Engineer: This site on heterogeneous nuclear ribonucleoprotein h3, from Pentapetalae, mixes aromatic rings and loop backbone with arginines and glutamates. How does a nanobody cover the nonpolar parts while accommodating both kinds of charge?

The target is: MPKSFDRKEASEPTPVLQMRGLPFSSGRNNISDVFKNLTLPKDAIHITCNFEGRPIGEAFVEFASEEDAKAALAKDRRTLGSRYIELFPSSSEELNEATSRGQ

The starting nanobody is: QVQLQESGGGLVQPGSSLRLSCAASGFTFDDYDMHWVRQAPGKGPEWVSSIESLDGGTNYATSVKGRFSISRDNPSKTLYLQMNSLRPEDSAVYYCAADKYDERGFYSDDSSYRGQGTQVTVSS

Here is the predicted structure of the unmutated complex.
């Protein structure tokens, strides 16, 4: 009778939002200011770049909880500089895929 | 016909400064975000800096931040790169490029326009 594999404890996905429409001049400080009423985890902001290393107007933000991510979704369609930003629910899987590609 | 023509490259010693220019024609320069990209022999292209059309916001690759300064002059349709404290690893062909956000707030994977480049060589 084969031994049961230890069931891996399900890791909770980090609550993650995708940002689109960002000015490419947006740094982490500019993005964090969108969420200034929340305490973001360390290294929460992940700016997506193309294969040359250029920002493409997309970022992923990790939040400490689902409650914080829900509160952050209220910032959807807010402005950053002269642009509207859009927020979309996302996942750790989408974040990892975007940051691990050689785009 | 769209044209982007880079100039101002040359052979300089480490620690020197150079100012690159990129003259644009054939498109509405004011509506485009502008970029500098460089390519050294045997390497892939490397983004250097960008400047936004809307508010003139700038961004820099970590390797050049604090040493390089991008600017634009919309009336003359010209993009600039001031390069200070040049190092041998800055040696490359420097290209200007132009992109415009699409309606969804993304750049295309392909830059809309790119120039033919100007050679910068930093050597003792």
């Amino acid at each position: 009778m084969p031994k049961s594999f230890d069931r891996k404890e399900a890791s909770e996905p980090t609550p993650v939002l995708q940002m689109r429409g960002l000015p490419f001049s947006s740094g982490r400080n500019n993005i964090s200011d969108v969420f200034k009423n929340l305490t973001l985890p360390k290294d929460a902001i992940h700016i997506t770049c193309n294969f040359e290393g250029r920002p493409i107007g997309e970022a992923f933000v990790e939040f400490a909880s689902e409650e914080d991510a829900k509160a952050a979704l209220a910032k959807d369609r807010r402005t950053l500089g002269s642009r509207y930003i859009e927020l979309f629910p996302s996942s750790s899987e989408e974040l990892n895929e975007a940051t691990s590609r050689g785009q | 016909q769209v044209q982007l023509q880079e100039s101002g490259g040359g052979l300089v010693q480490p620690g020197s400064s150079l100012r690159l220019s990129c003259a644009a024609s054939g498109f509405t320069f004011d509506d485009y975000d502008m970029h500098w990209v460089r390519q050294a022999p045997g390497k892939g292209p490397e983004w250097v800096s960008s400047i936004e059309s809307l508010d003139g916001g700038t961004n820099y690759a970590t390797s050049v931040k604090g040493r390089f300064s991008i600017s634009r002059d919309n009336p003359s349709k010209t993009l600039y790169l001031q390069m200070n404290s040049l190092r041998p690893e800055d040696s490359a062909v420097y290209y200007c490029a132009a992109d415009k956000y699409d309606e969804r707030g993304f750049y295309s994977d392909d830059s809309s326009y790119r120039g033919q480049g100007t050679q910068v060589t930093v050597s003792s």

Analyst: All structures and binding outcomes here come from computation, and none is measured. Numbering runs sequentially along each chain, without an antibody scheme. Each mutant is built on and compared with the template, the best design so far.

Engineer: What comes of histidine in place of Leu54 in CDR2, with glutamate in place of Tyr101 in CDR3?

Analyst: Predicted affinity decreases. In the template, Leu54 rests on target Ser82, while Tyr101 hydrogen-bonds to the backbone of target Leu22 and lies against target Arg83. The mutant has no reliable pose, and the two edits' effects cannot be separated.

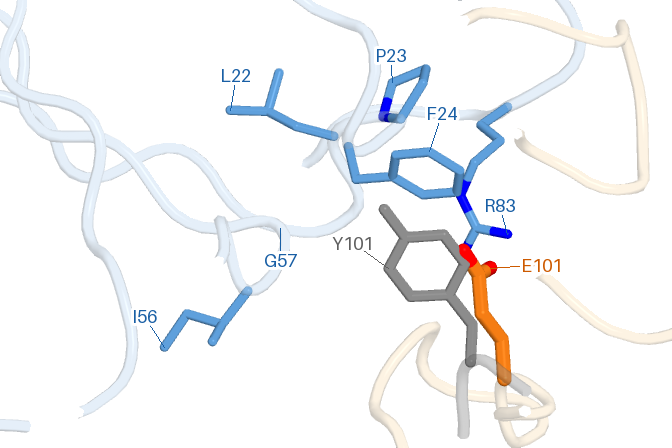
Glutamate (orange) in place of Tyr101 (gray) is overlaid on the template's pose, with target residues including Leu22 and Arg83 in blue. The close-ups each come from a single predicted structure, whose polar contacts are dashed; the discussion ignores those that don't recur across predictions.

Engineer: And glutamine in place of Asp99, in CDR3?

Analyst: It scores below the template. Asp99 forms a salt bridge with target Arg54, which a neutral amide cannot do. This template may depend on that charge pair, though the mutant's pose is too uncertain to tell.

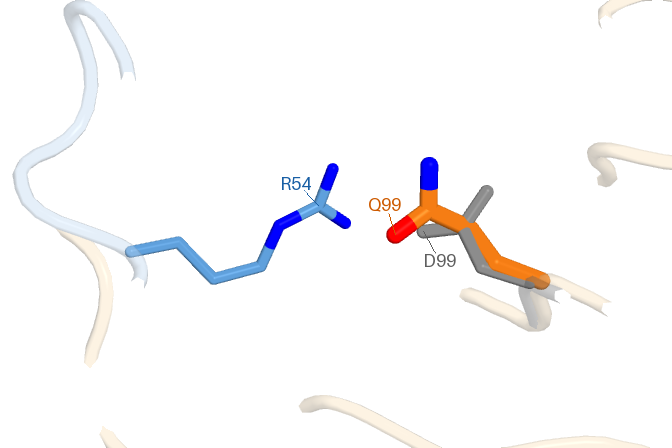
Glutamine in place of Asp99 is overlaid on the template's pose beside target Arg54.

Engineer: What about isoleucine in place of Ser50, in CDR2?

Analyst: That is predicted to be deleterious. Ser50 only grazes target Phe24 and Arg54. A larger, branched side chain may not fit there, but no dependable pose confirms this.

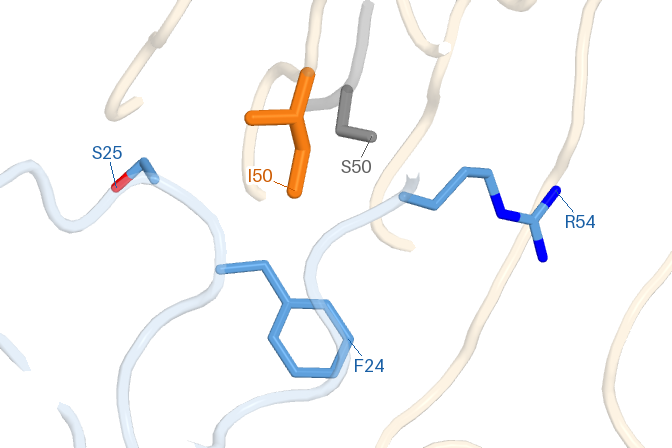
Isoleucine in place of Ser50 appears with target Phe24, Ser25 and Arg54.

Engineer: How about tyrosine in place of His35 in CDR1, with aspartate in place of the binder's Glu52 in CDR2?

Analyst: Predicted affinity increases, and this mutant becomes the template. Tyr35 leans on target Arg54, as histidine does. The shorter Asp52 gives up glutamate's backbone hydrogen bond to target Phe24 and most of its packing, while binder Tyr101 gains contact with that residue. The larger ring may cover the arginine better, but this pair isolates neither edit.

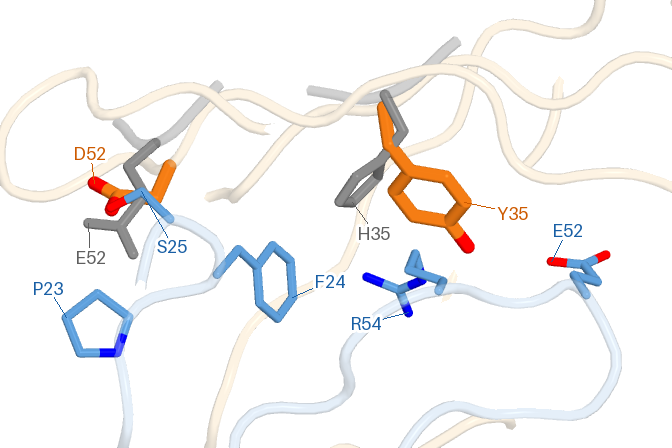
Tyrosine in place of His35 and aspartate in place of binder Glu52 appear with target Pro23, Phe24 and Arg54.

Engineer: What does serine in place of Asn59 do in CDR2?

Analyst: It is predicted to be neutral, so Asn59 stays. Both side chains hydrogen-bond to the backbone of target Phe24. Extra packing on that residue from binder Ser59 and Asp52 brings no evident gain.

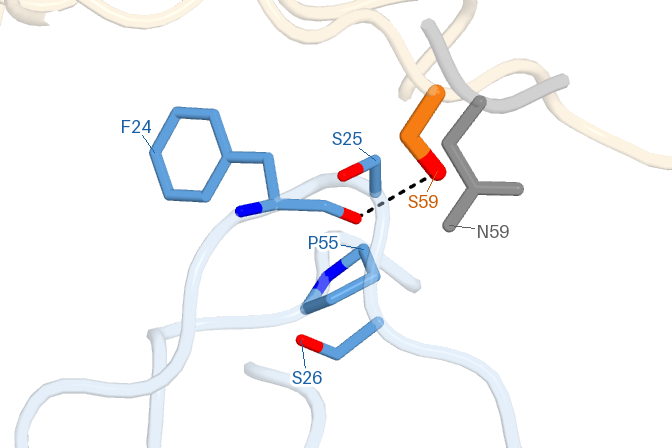
Serine in place of Asn59 is shown with target Phe24, Ser25 and Pro55.

Engineer: And leucine in place of Arg104, in CDR3?

Analyst: The mutant scores level with the template, which keeps Arg104. That arginine sits near the like charge of target Arg20, whereas leucine hardly reaches target Arg20 or Glu86. Any relief from repulsion seems to count for little.

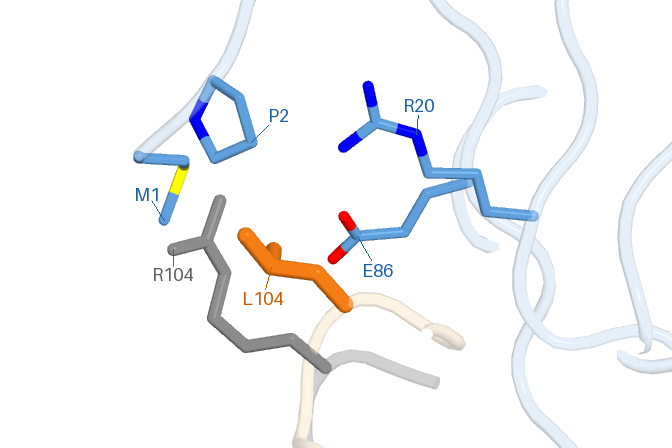
Leucine in place of Arg104 is shown with target Arg20 and Glu86.

Engineer: What about arginine in place of Tyr101?

Analyst: Predicted affinity increases greatly, and Arg101 joins the template. It keeps the backbone hydrogen bond to target Leu22 and the packing on target Phe24 and Arg83, but loses tyrosine's contacts with target Ile56. Binder Asn59 gains packing on target Phe24. These contacts do not explain so large a gain, especially with a positive charge now near target Arg83.

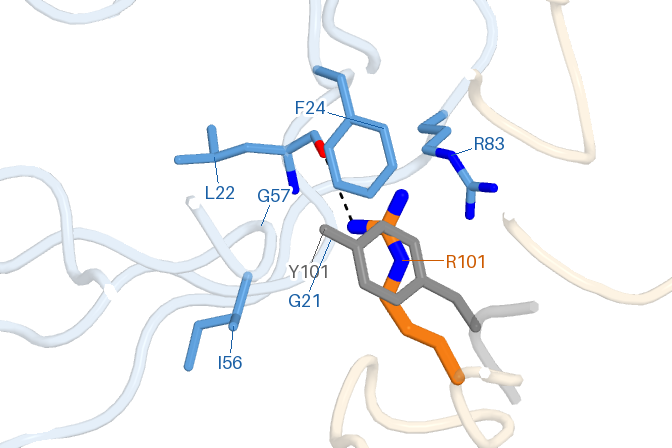
Arginine in place of Tyr101 appears among target Leu22, Phe24, Ile56 and Arg83.

Engineer: Suppose we have methionine in place of Asp52 and leucine in place of Arg104?

Analyst: That mutant badly underperforms in silico and has no trustworthy pose. In this template, Asp52 forms a salt bridge with target Arg83, and Arg104 forms one with target Glu86. Nonpolar side chains can make neither, a plausible cause. Leucine's earlier neutrality does not clear it, since that template lacks the bridge to target Glu86.

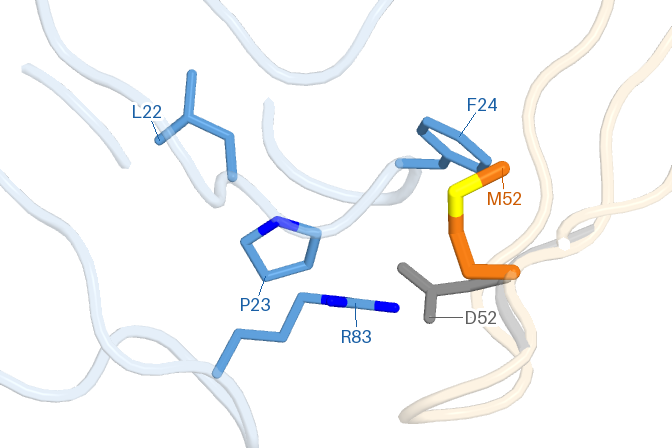
Methionine in place of Asp52 is overlaid on the template's pose near target Phe24 and Arg83.

Engineer: What of glutamate in place of Arg101 with asparagine in place of Phe106, both in CDR3?

Analyst: They are expected to reduce affinity sharply. Glutamate's side chain cannot donate a hydrogen bond to the backbone of target Leu22, and asparagine lacks the ring that Phe106 lays against target Arg20. Either loss could matter, but the new contacts are uncertain.

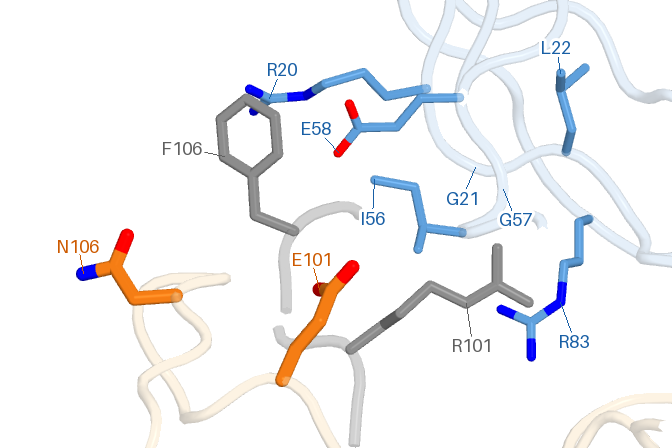
Glutamate in place of Arg101 and asparagine in place of Phe106 are overlaid on the template's pose near target Arg20, Leu22 and Arg83.

Engineer: And valine in place of Asn59?

Analyst: Predicted affinity is essentially unchanged, and the template stands. Valine loses the backbone hydrogen bond to target Phe24 but nestles against that residue and target Pro55, perhaps an even trade.

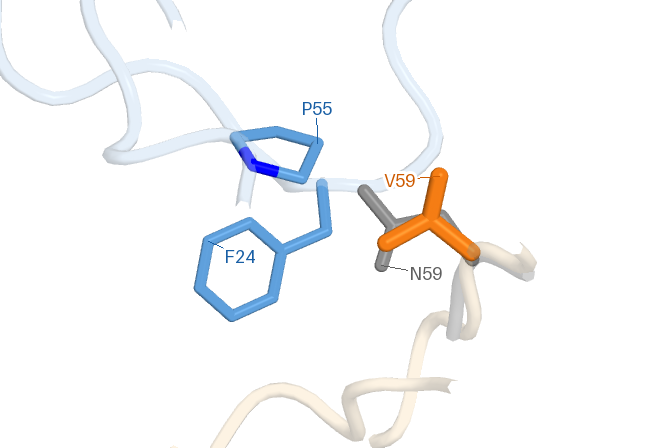
Valine in place of Asn59 appears with target Phe24 and Pro55.

Engineer: How does phenylalanine in place of Asp52 fare alongside histidine in place of Arg104?

Analyst: The pair scores far below the template, with no credible pose. The charged partners of target Arg83 and Glu86 again vanish together, which suggests that at least one of those bridges matters.

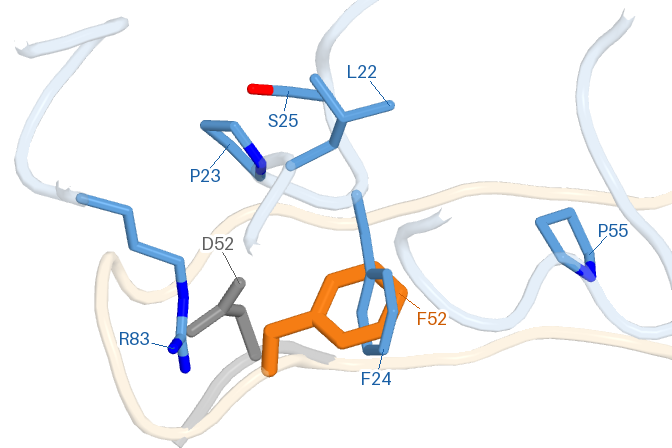
Phenylalanine in place of Asp52 is overlaid on the template's pose near target Pro23, Phe24 and Arg83.

Engineer: What about leucine in place of the binder's Gly57, in CDR2?

Analyst: It underperforms in silico. Glycine only skims target Phe24 and Ser25. Leucine presses on the serine, but binder Asn59 loses its packing on the phenylalanine, so the added bulk may displace the loop.

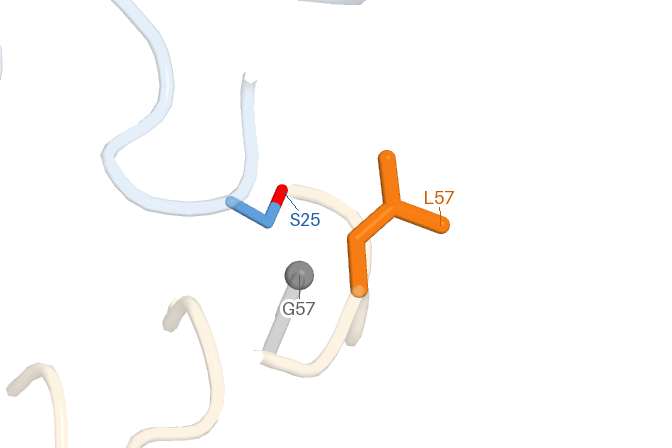
Leucine in place of binder Gly57 is shown beside target Ser25.

Engineer: And arginine in place of Ser50, with tyrosine in place of Asp99?

Analyst: Together they are predicted to be strongly deleterious. In the template, Ser50 touches target Phe24 and Asp99 pairs with target Arg54. Two bulky replacements may crowd this area, though no reliable pose shows it.

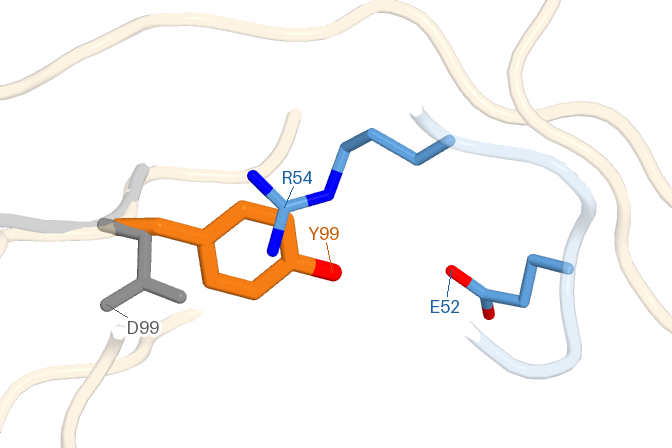
Tyrosine in place of Asp99 is overlaid on the template's pose near target Glu52 and Arg54.

Engineer: What does glutamine in place of Asp99 do on the current template?

Analyst: Here it is expected to enhance affinity, and it is carried forward. A hydrogen bond to target Arg54 replaces the salt bridge, and binder Phe106 gains contact with target Gly21 and Glu86. The same edit underperforms on the starting design, so its value apparently depends on one or more of binder Tyr35, Asp52 and Arg101.

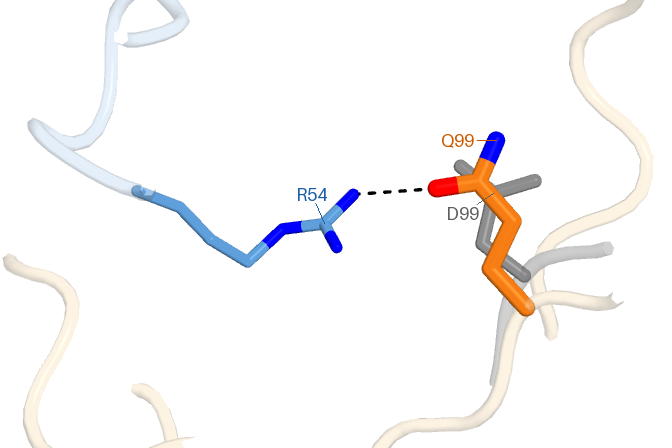
Glutamine in place of Asp99 appears beside target Arg54.

Engineer: How about asparagine in place of Asp52, with glutamine in place of Arg101?

Analyst: Predicted affinity decreases steeply. Asn52 loses the salt bridge to target Arg83 and hydrogen-bonds to target Ser25. Gln101 hydrogen-bonds to target Leu22 and Arg83, but neither new residue packs against target Phe24. Binder Asp55 also loses its bond to target Ser82. The new hydrogen bonds seem not to repay these losses, and either edit could be responsible.

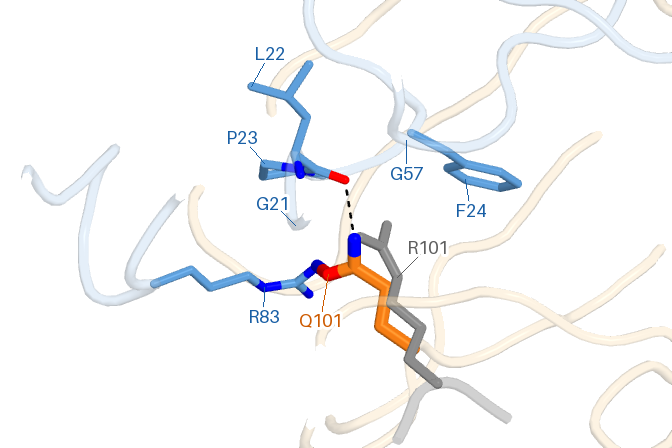
Glutamine in place of Arg101 is shown with target Leu22, Phe24 and Arg83.

Engineer: And glutamate in place of Asp52?

Analyst: This reversal is predicted to be neutral, so Asp52 remains. Glutamate keeps the salt bridge with target Arg83 and adds a backbone hydrogen bond to target Phe24. Charge may matter more than length here.

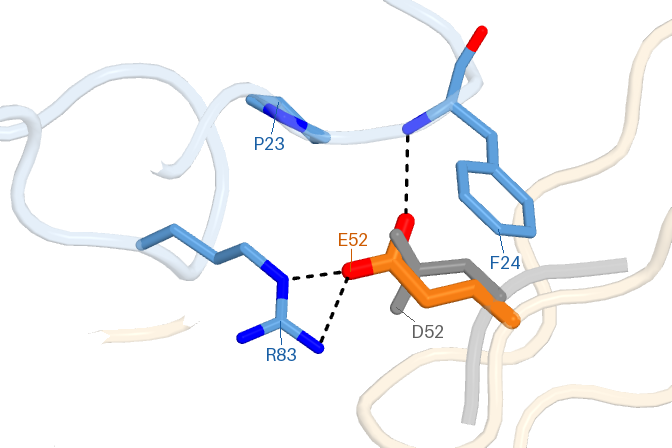
Glutamate in place of Asp52 appears with target Pro23, Phe24 and Arg83.

Engineer: What about histidine in place of Tyr35?

Analyst: It scores below the template. Histidine still lies against target Arg54 and also touches target Phe24, but binder Arg101 loses that phenylalanine, and binder Arg114 comes near the like charge of target Arg54. This single edit supports a contribution from tyrosine itself.

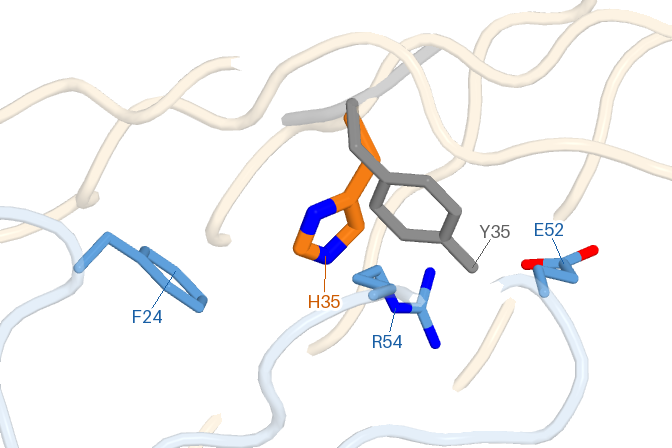
Histidine in place of Tyr35 is shown with target Phe24, Glu52 and Arg54.

Engineer: And glutamate in place of Tyr35?

Analyst: It is expected to reduce affinity greatly. Glutamate forms a salt bridge with target Arg54, yet binder Val37, Asp52 and Phe106 lose packing on target Glu52, Phe24 and Gly21, respectively. A broad ring seems to support this interface better than an opposite charge does.

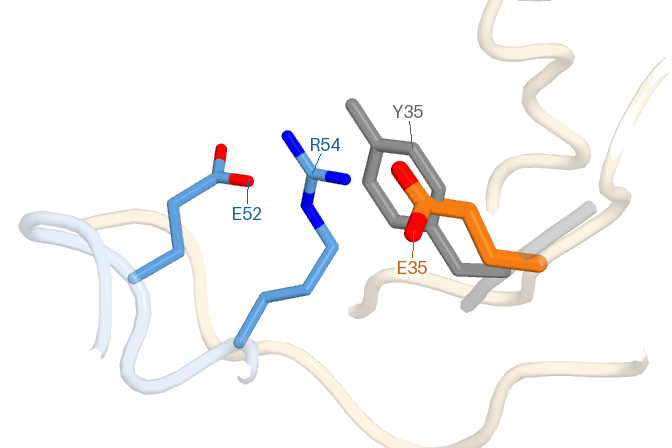
Glutamate in place of Tyr35 appears with target Glu52 and Arg54.

Engineer: Which design comes out best overall?

Analyst: The one carrying Tyr35, Asp52, Gln99 and Arg101. It scores far above the start, and its interface is modelled with confidence.

Its sequence is: QVQLQESGGGLVQPGSSLRLSCAASGFTFDDYDMYWVRQAPGKGPEWVSSIDSLDGGTNYATSVKGRFSISRDNPSKTLYLQMNSLRPEDSAVYYCAAQKRDERGFYSDDSSYRGQGTQVTVSS

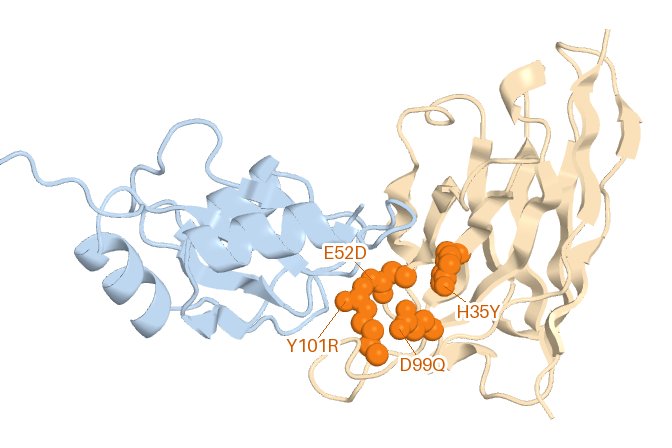
The final complex shows the target in pale blue and the binder in pale orange, with side chains that differ from the start as orange spheres.

Engineer: So what does this target want from a binder?

Analyst: Around target Arg54, the predictions favor tyrosine at binder position 35 and, with the other retained edits present, glutamine at 99. Around target Phe24 and Arg83, they favor an acid of either length at binder position 52 and arginine at 101, which also reaches the backbone of target Leu22.

Unchanged residues supply much of the remaining modelled interface. Binder Phe106 covers target Arg20 and Phe88, Tyr107 meets target Phe24, and Arg104 pairs with target Glu86. In the framework, Val37, Pro45, Trp47 and Arg114 surround target Glu52. Binder position 59 tolerates asparagine, serine or valine.

The predictions disfavor bulk at binder positions 50 and 57, histidine or glutamate at 35, and paired edits that remove the acid at 52 or put glutamate at 101. An acid facing a target arginine is not automatically favored, so each charge pair needs weighing against the packing it may cost.